# Binding a charged, aromatic face of the ferric uptake regulation protein

This site on the ferric uptake regulation protein from Bacillota posed a mixed chemical problem: exposed aromatic rings lay among lysines and arginines, so a binder had to cover nonpolar surface while accommodating charge. The starting design was a helical, 87-residue minibinder.

Target sequence: MAEYETKQKRILLDFLRAHPDRGFSVEELYSALCEAGPIEQVPGKSTIYRFIPKLVSEGLVKRFSGEHGRQFAYQIVSCDHCDAHLHLKCTACGGLYHMDHAVSERIMNEVLSRSNFSLDEKETVLFGVCNGCKERRKE

Starting binder: MPELEELKRIEEEHPEEAGEMVKMIIDILEAALEDPDANWELYEEALEEVLISESEKTDSPKALRIFRRILEIAKRRMRRMRRRKNQ

Predicted structure:
């Protein structure tokens, strides 16, 4: 039982890691996994829903408001230094980046001290346009 | 757990309308129960996401009423689990 769940969790994470620039709803994840692999090894939707809250709380996966209606989208976090980082998402290319740790701490401390508000770094994402996309748009 | 028995009864009475939703709801509740550091808001939002996803697949007023009933039962169970862990 634990090995079966571990295998299904690994399949889910491996798929997300292969698509680091995109978020997926649970429906999209299930559909994409069905298209990519042997159907008998695809985690069911109920299994995906079971793993998602823990993956998000552990910081491996980031949750966003989805592009397809009111559902959430989920995207892998690519991070070498993941502690206490705010996240940046490019609205043009979809890439998910983490802010420098020291800058993140300064911003969180400024908001706390000046606005009496503690940012939830696990839930906070700042949206914008990355410099690469800005350079392309100038063309 | 009376909420889990209630959900299973709904699944038995309405297997084609509710069966998939009940399975997903029970799996979320069990994951939350087994998680010693549960972020309850994330689990509750997962429950609501199931309702939204299943509701987009049907126009049946009967199915939609069943789905909302399932979510109400699940939220009651989760509130009871949350209170016990916070004591």
């Amino acid at each position: 039982m634990a090995e079966y769940e571990t295998k299904q969790k690994r399949i889910l994470l491996d798929f997300l890691r292969a698509h680091p620039d995109r978020g997926f709803s649970v429906e999209e994840l299930y559909s994409a996994l069905c298209e990519a692999g042997p159907i008998e090894q695809v985690p069911g939707k109920s299994t995906i829903y079971r793993f998602i809250p823990k993956l998000v709380s552990e910081g491996l996966v980031k949750r966003f408001s989805g592009e397809h209606g009111r559902q959430f989208a989920y995207q892998i976090v690519s991070c070498d230094h993941c502690d206490a980082h705010l996240h940046l998402k490019c609205t043009a290319c979809g890439g998910l980046y983490h802010m420098d740790h020291a800058v993140s701490e300064r911003i969180m401390n400024e908001v706390l001290s000046r606005s009496n508000f503690s940012l939830d770094e696990k839930e906070t994402v700042l949206f914008g346009v990355c410099n690469g996309c800005k350079e392309r748009r100038k063309e | 757990m009376p909420e889990l028995e209630e959900l299973k009864r709904i699944e038995e009475e309405h297997p084609e309308e509710a069966g998939e939703m009940v399975k997903m709801i029970i799996d979320i509740l069990e994951a939350a129960l087994e998680d010693p550091d549960a972020n309850w808001e994330l689990y509750e939002e997962a429950l609501e996401e199931v309702l939204i996803s299943e509701s987009e697949k049907t126009d049946s007023p009967k199915a939609l009423r069943i789905f909302r009933r399932i979510l109400e039962i699940a939220k009651r169970r989760m509130r009871r689990m949350r209170r016990r862990k916070n004591q």

Nothing here was measured; every structure and effect was predicted. Each variant was built on, and compared with, the incumbent, the best design up to that point. All mutations were in the binder.

## Helices 2 and 3 around target Tyr49 and Pro53

The first variant, M24T in helix 2 with E49N in helix 3, was predicted to diminish binding greatly. Met24 had rested on target Ser46 and Tyr49, while Glu49 had lain against target Tyr49 and Phe72 and hydrogen-bonded to Tyr74. No reliable pose emerged, and neither mutation could be singled out.

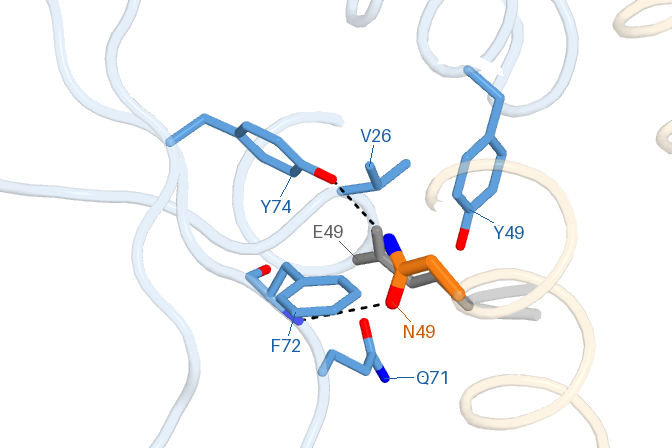
E49N near target Tyr49, Phe72 and Tyr74, with the old side chain gray, the new one orange and target residues blue. Each close-up shows one of several predicted models, with close polar atoms joined by dashes; the description keeps to bonds found in a majority of the models.

Y43W with V50W, both in helix 3, was also predicted to diminish binding sharply. The tryptophans kept their predecessors' contacts with target Pro53 and Tyr49, respectively, and reached Arg50 and Ser46. But the binder shifted, perhaps to fit the added bulk, and its Asp27 lost a hydrogen bond to target Ser46.

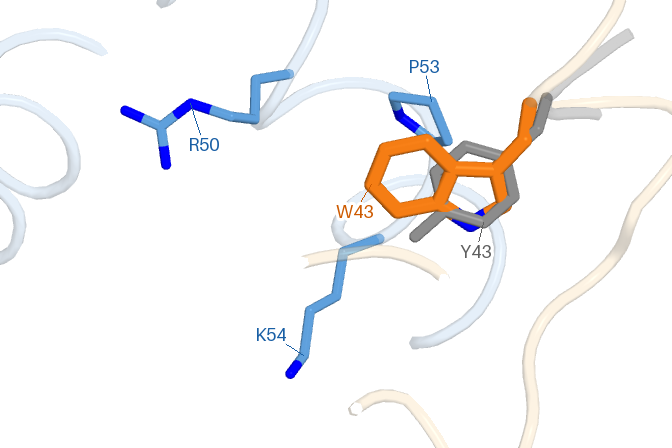
Y43W beside target Arg50, Pro53 and Lys54.

Combining L42I and V50I in the same helix diminished predicted binding. Residue 42 still touched target Pro53, Val56 and Ser57, and residue 50 still touched Tyr49, so the contacts offered no explanation.

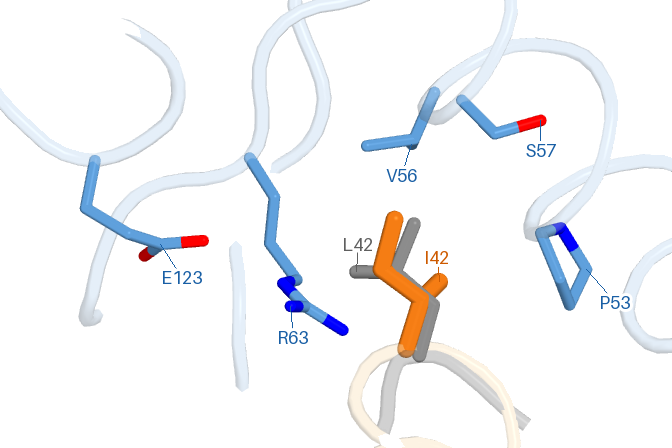
L42I with target Pro53, Val56 and Ser57.

## Helix 3 against the target's strands

E49D was predicted to boost binding, and this variant became the incumbent. Aspartate kept the contacts with target Tyr49 and Phe72 and the hydrogen bond to Tyr74, adding another to the Phe72 backbone. Binder Ile52 and Ser53 also settled against target Gln71. The shorter side chain probably placed its carboxylate better while letting the helix sit closer.

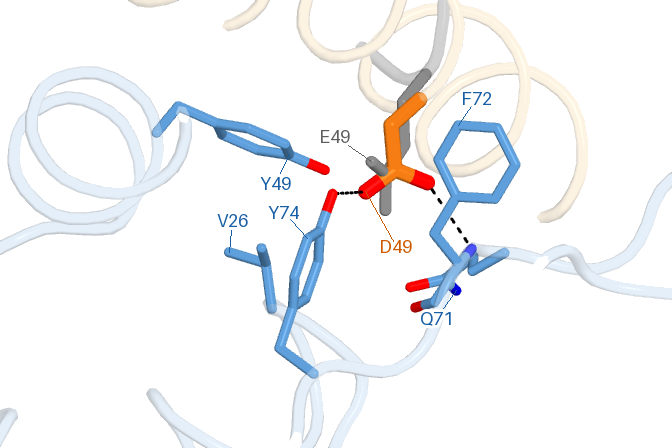
E49D among target Tyr49, Gln71, Phe72 and Tyr74.

For E45I with D49Q, the prediction was diminished binding. Glu45 gave up its salt bridge to target Arg63, and the longer, neutral Gln49 only grazed target Tyr49 and Tyr74, making neither of aspartate's hydrogen bonds.

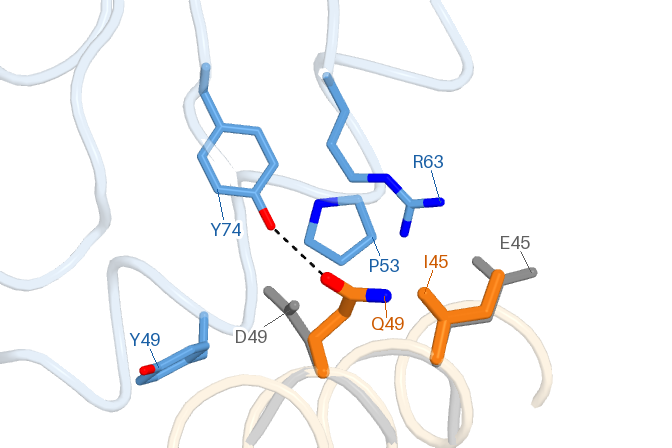
D49Q and E45I near target Tyr49, Pro53, Arg63 and Tyr74, with the old binder laid onto the new pose.

E45I alone left predicted binding about the same. Isoleucine leaned on target Arg63 and Phe72, apparently making up for the salt bridge. This pointed to D49Q, alone or through the combination, as the previous variant's problem.

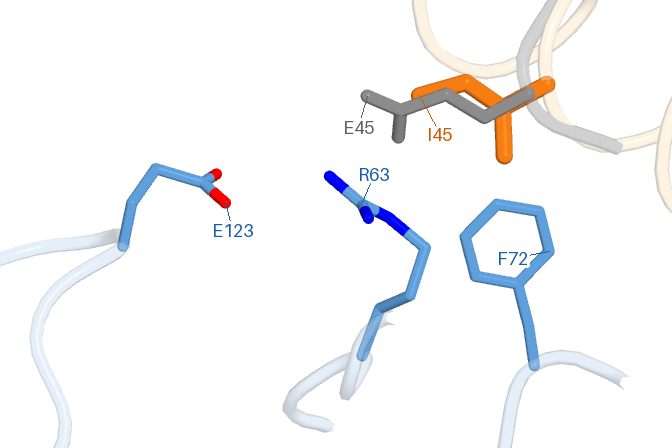
E45I beside target Arg63 and Phe72.

## Both helices along the target's Lys45–Ser57 stretch

M24Q with Y43E was predicted to diminish binding. Met24 had covered target Lys45, Ser46 and Tyr49, whereas glutamine hydrogen-bonded to the Ser46 backbone. Residue 43 traded target Pro53 for a salt bridge with Arg50. The pose shifted and binder Ile28 left target Tyr49, suggesting that the new polar links could not replace nonpolar packing.

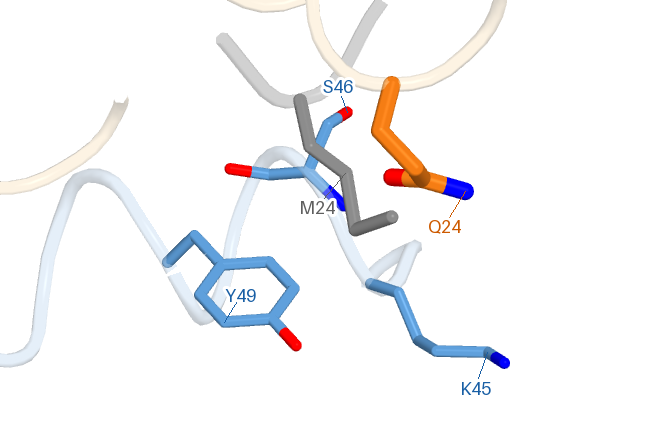
M24Q with target Lys45, Ser46 and Tyr49.

I28F, in helix 2, diminished predicted binding markedly. Isoleucine had sat against target Tyr49, but the ring lay on Arg50 instead, and binder Asp49 lost its hydrogen bond to the target's Phe72 backbone. Phenylalanine was probably too large for the original niche.

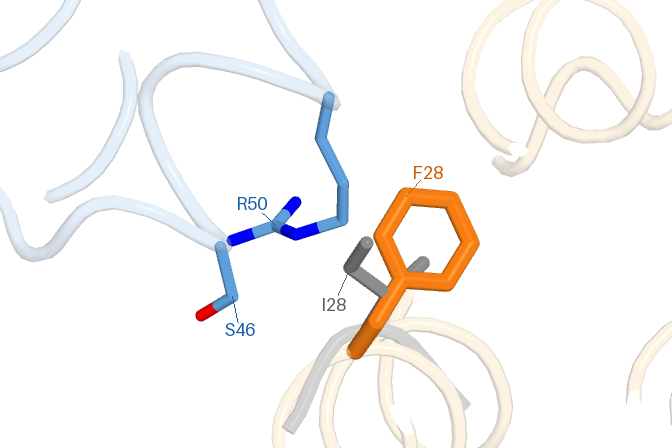
I28F near target Ser46 and Arg50, with the old binder laid onto the new pose.

D35E, in the loop between the helices, plus S53T in helix 3 made little predicted difference. Glu35 preserved the salt bridge to target Lys54. Thr53 merely touched target Glu27, where serine had formed a hydrogen bond, and binder Asp49 again lost its bond to target Phe72. That bond was evidently not decisive by itself.

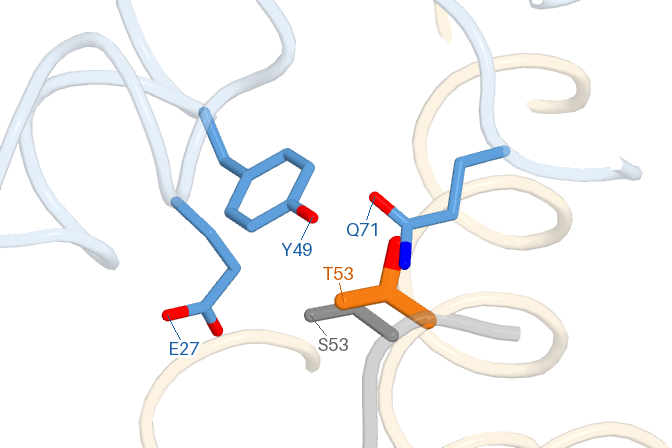
S53T with target Glu27, Tyr49 and Gln71.

Predicted binding also held steady with L42A. Alanine kept target Pro53 but let go of Val56 and Ser57. Other contacts may have compensated, including binder Asn39 reaching target Ser57 and binder Asp27 pairing with target Arg50.

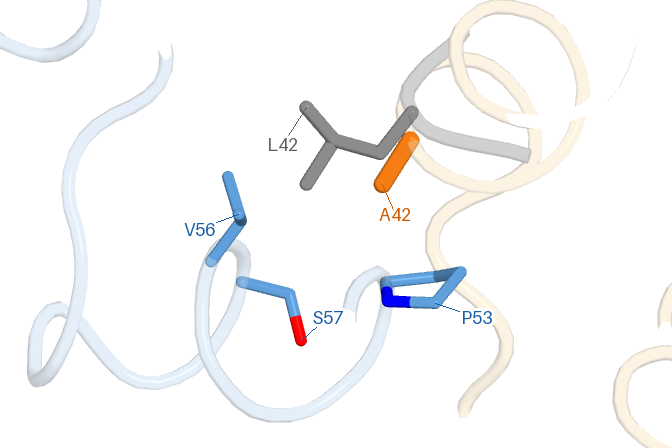
L42A facing target Pro53, Val56 and Ser57.

## The rim, from target Glu27 to Arg63

I28V with S53K was predicted to diminish binding severely. Valine still met target Tyr49, while lysine kept Gln71 but lost serine's hydrogen bond to target Glu27 and formed no salt bridge. Binder Asp49 also switched its hydrogen bond from target Tyr74 to Tyr49. The two mutations' contributions could not be separated.

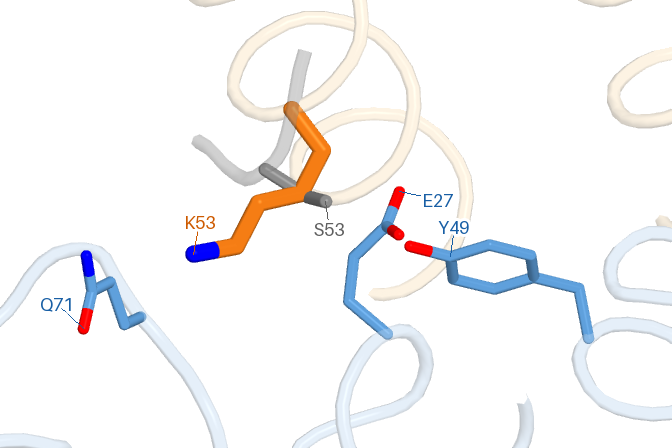
S53K near target Glu27, Tyr49 and Gln71.

With E45P, predicted binding was greatly diminished. Proline replaced the salt bridge with packing against target Arg63 and Phe72, just as the tolerated isoleucine had. The likelier culprit was therefore the backbone, since proline cannot donate a helical hydrogen bond. Contacts failed on both sides along helix 3, including binder Lys57's salt bridge to target Glu27.

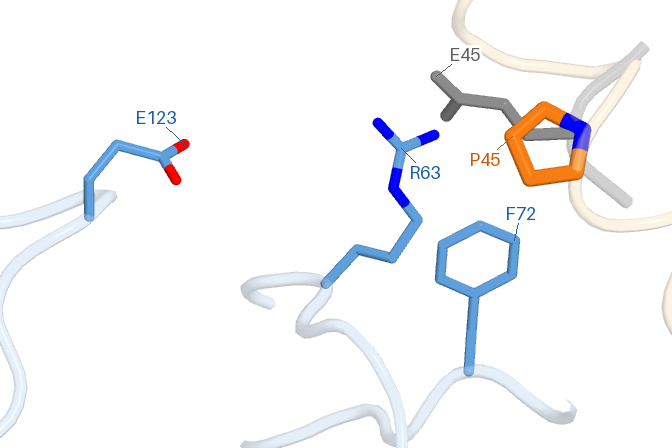
E45P beside target Arg63 and Phe72.

On its own, D35E was predicted to leave binding essentially unchanged. The longer acid only brushed target Lys54, so this loop salt bridge seemed to contribute little.

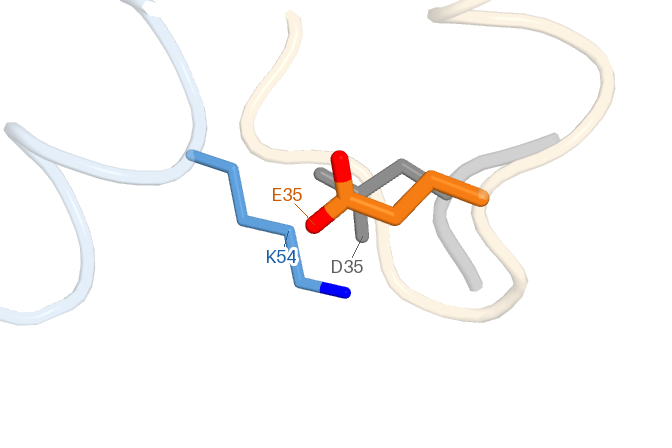
D35E and target Lys54.

## Target Arg50 and the Arg70–Gln71 loop

D27E in helix 2 with I52A in helix 3 was predicted to boost binding, and both were carried into the new incumbent. Aspartate had hydrogen-bonded to target Ser46. Glutamate still touched it but engaged Arg50 through a salt bridge and a backbone hydrogen bond, with binder Glu30 and Glu34 also pairing with that arginine. Ala52 kept isoleucine's contacts with target Arg70 and Gln71. Glutamate's longer reach was a plausible cause, although neither mutation was tested alone.

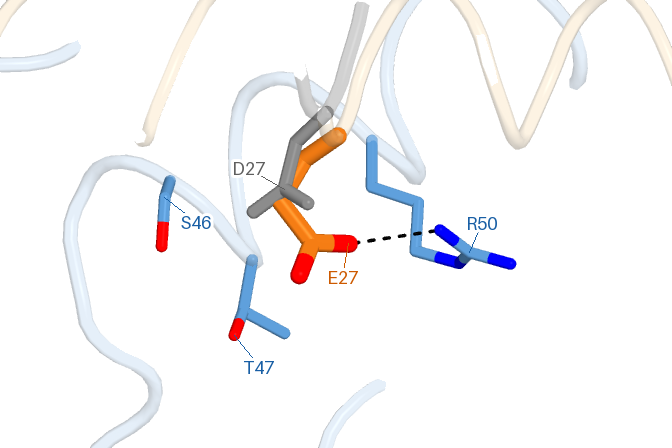
D27E with target Ser46, Thr47 and Arg50.

Y43L with K57R, both in helix 3, greatly diminished predicted binding. Leucine lost tyrosine's contact with target Pro53 and found no stable replacement. Arginine, like lysine, paired with target Glu27 and sat near the like-charged Lys45. The pose shifted, and binder Glu30 and Glu34 lost target Arg50. The missing ring may have mattered, but it was not isolated.

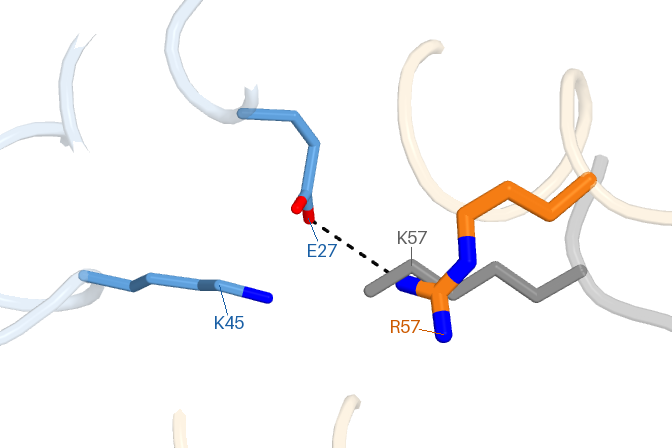
K57R near target Glu27 and Lys45.

E56R, a charge reversal late in helix 3, had no appreciable predicted effect. Both side chains only skimmed target Arg70 and Gln71, which probably made their charge unimportant.

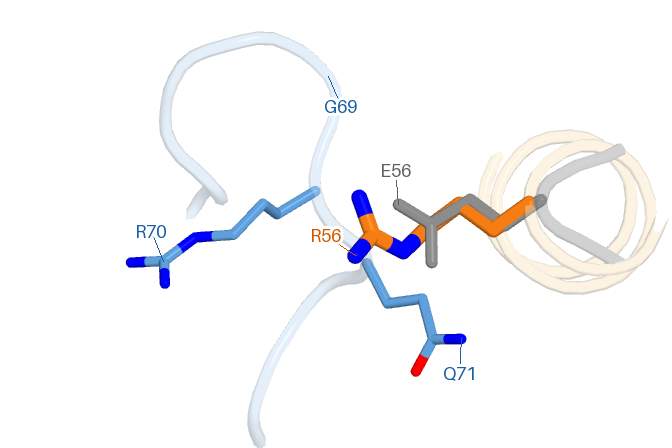
E56R near target Gly69, Arg70 and Gln71.

E27L was predicted to diminish binding steeply. Leucine scarcely reached target Ser46 or Arg50, forfeiting both the salt bridge and the hydrogen bond, and binder Glu30 lost its own bridge to that arginine. The result supported a need for an acid at binder position 27.

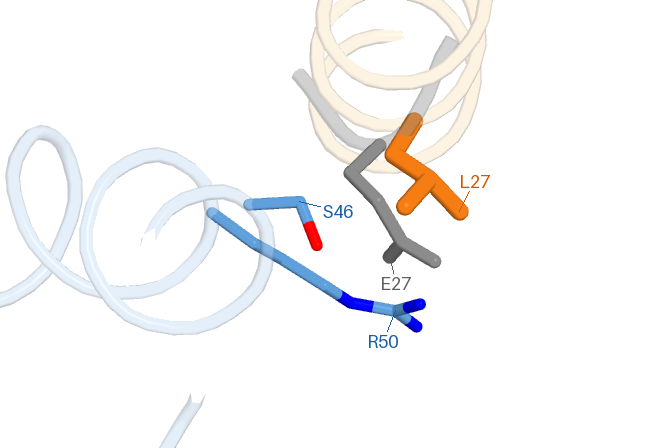
E27L beside target Ser46 and Arg50.

## The early turns of helix 3

E45I, now on the updated incumbent, again left predicted binding about level. Glu45 had bridged target Arg63 and Lys122 but also lay near the like-charged Glu123. Isoleucine dropped both attraction and repulsion and packed against target Arg63 and Phe72, apparently an even trade.

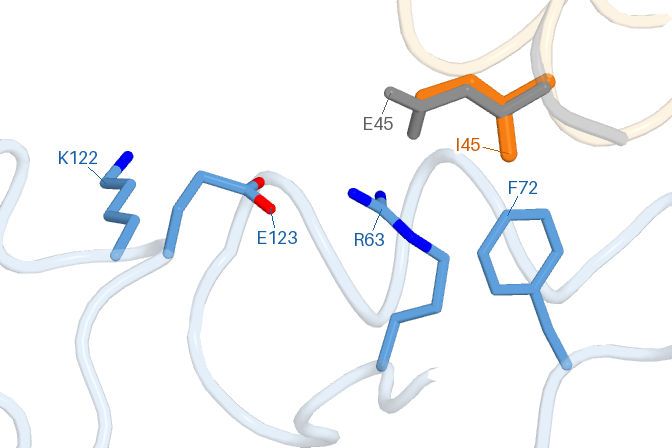
E45I with target Arg63, Phe72, Lys122 and Glu123.

L42E was predicted to diminish binding drastically. The binder took a different pose, with residue 42 leaving target Pro53, Val56 and Ser57 to hydrogen-bond with Ser46 and Thr47 and pair with Arg50. Since alanine had been tolerated, charge on that largely nonpolar patch was a likelier cause than losing leucine's bulk.

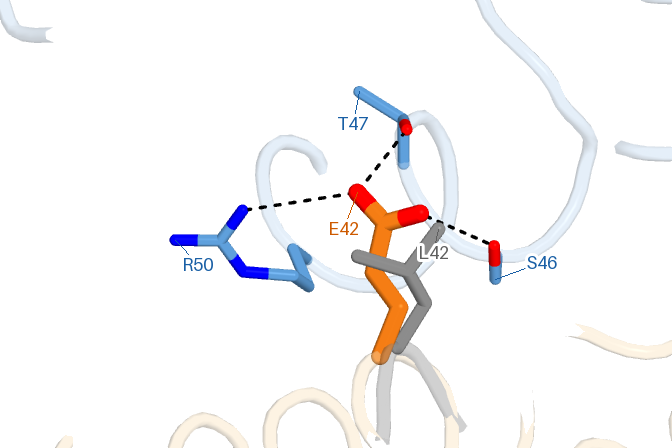
L42E near target Ser46, Thr47 and Arg50, with the old binder laid onto the new pose.

## What this target wants from a binder

The best design overall carried D27E, E49D and I52A. It was predicted to bind far better than the starting design, with a confidently modelled interface.

Final binder: MPELEELKRIEEEHPEEAGEMVKMIIEILEAALEDPDANWELYEEALEDVLASESEKTDSPKALRIFRRILEIAKRRMRRMRRRKNQ

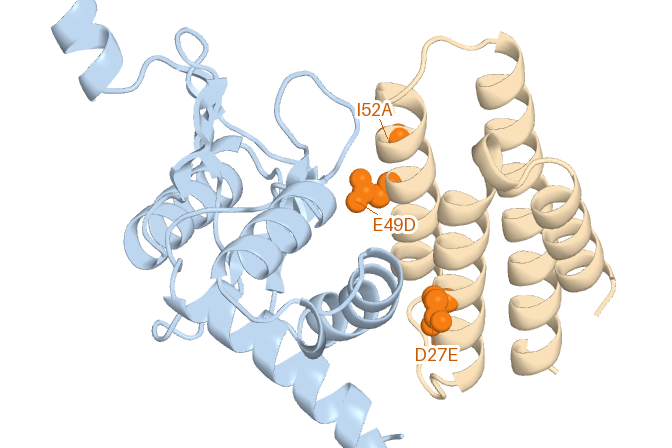
The final complex, with the target pale blue, the binder pale orange and side chains that differ from the start shown as orange spheres.

The predictions favored two acidic anchors on the binder: a short aspartate at 49, hydrogen-bonding among target Tyr49, Phe72 and Tyr74, and a glutamate at 27, joining Glu30 and Glu34 around target Arg50. Between them, they favored keeping binder Met24, Ile28 and Val50 on target Tyr49, and binder Tyr43 on target Pro53, although of these four only Ile28 was mutated alone.

Binder position 42 suited leucine or alanine, and alanine served at 52 beside the target loop. Positions 35 and 56 were forgiving of the changes tried, and 45 accepted glutamate or isoleucine. The predictions argued against extra bulk around target Tyr49, leucine at binder position 27, an acid at 42, and proline within helix 3 at 45.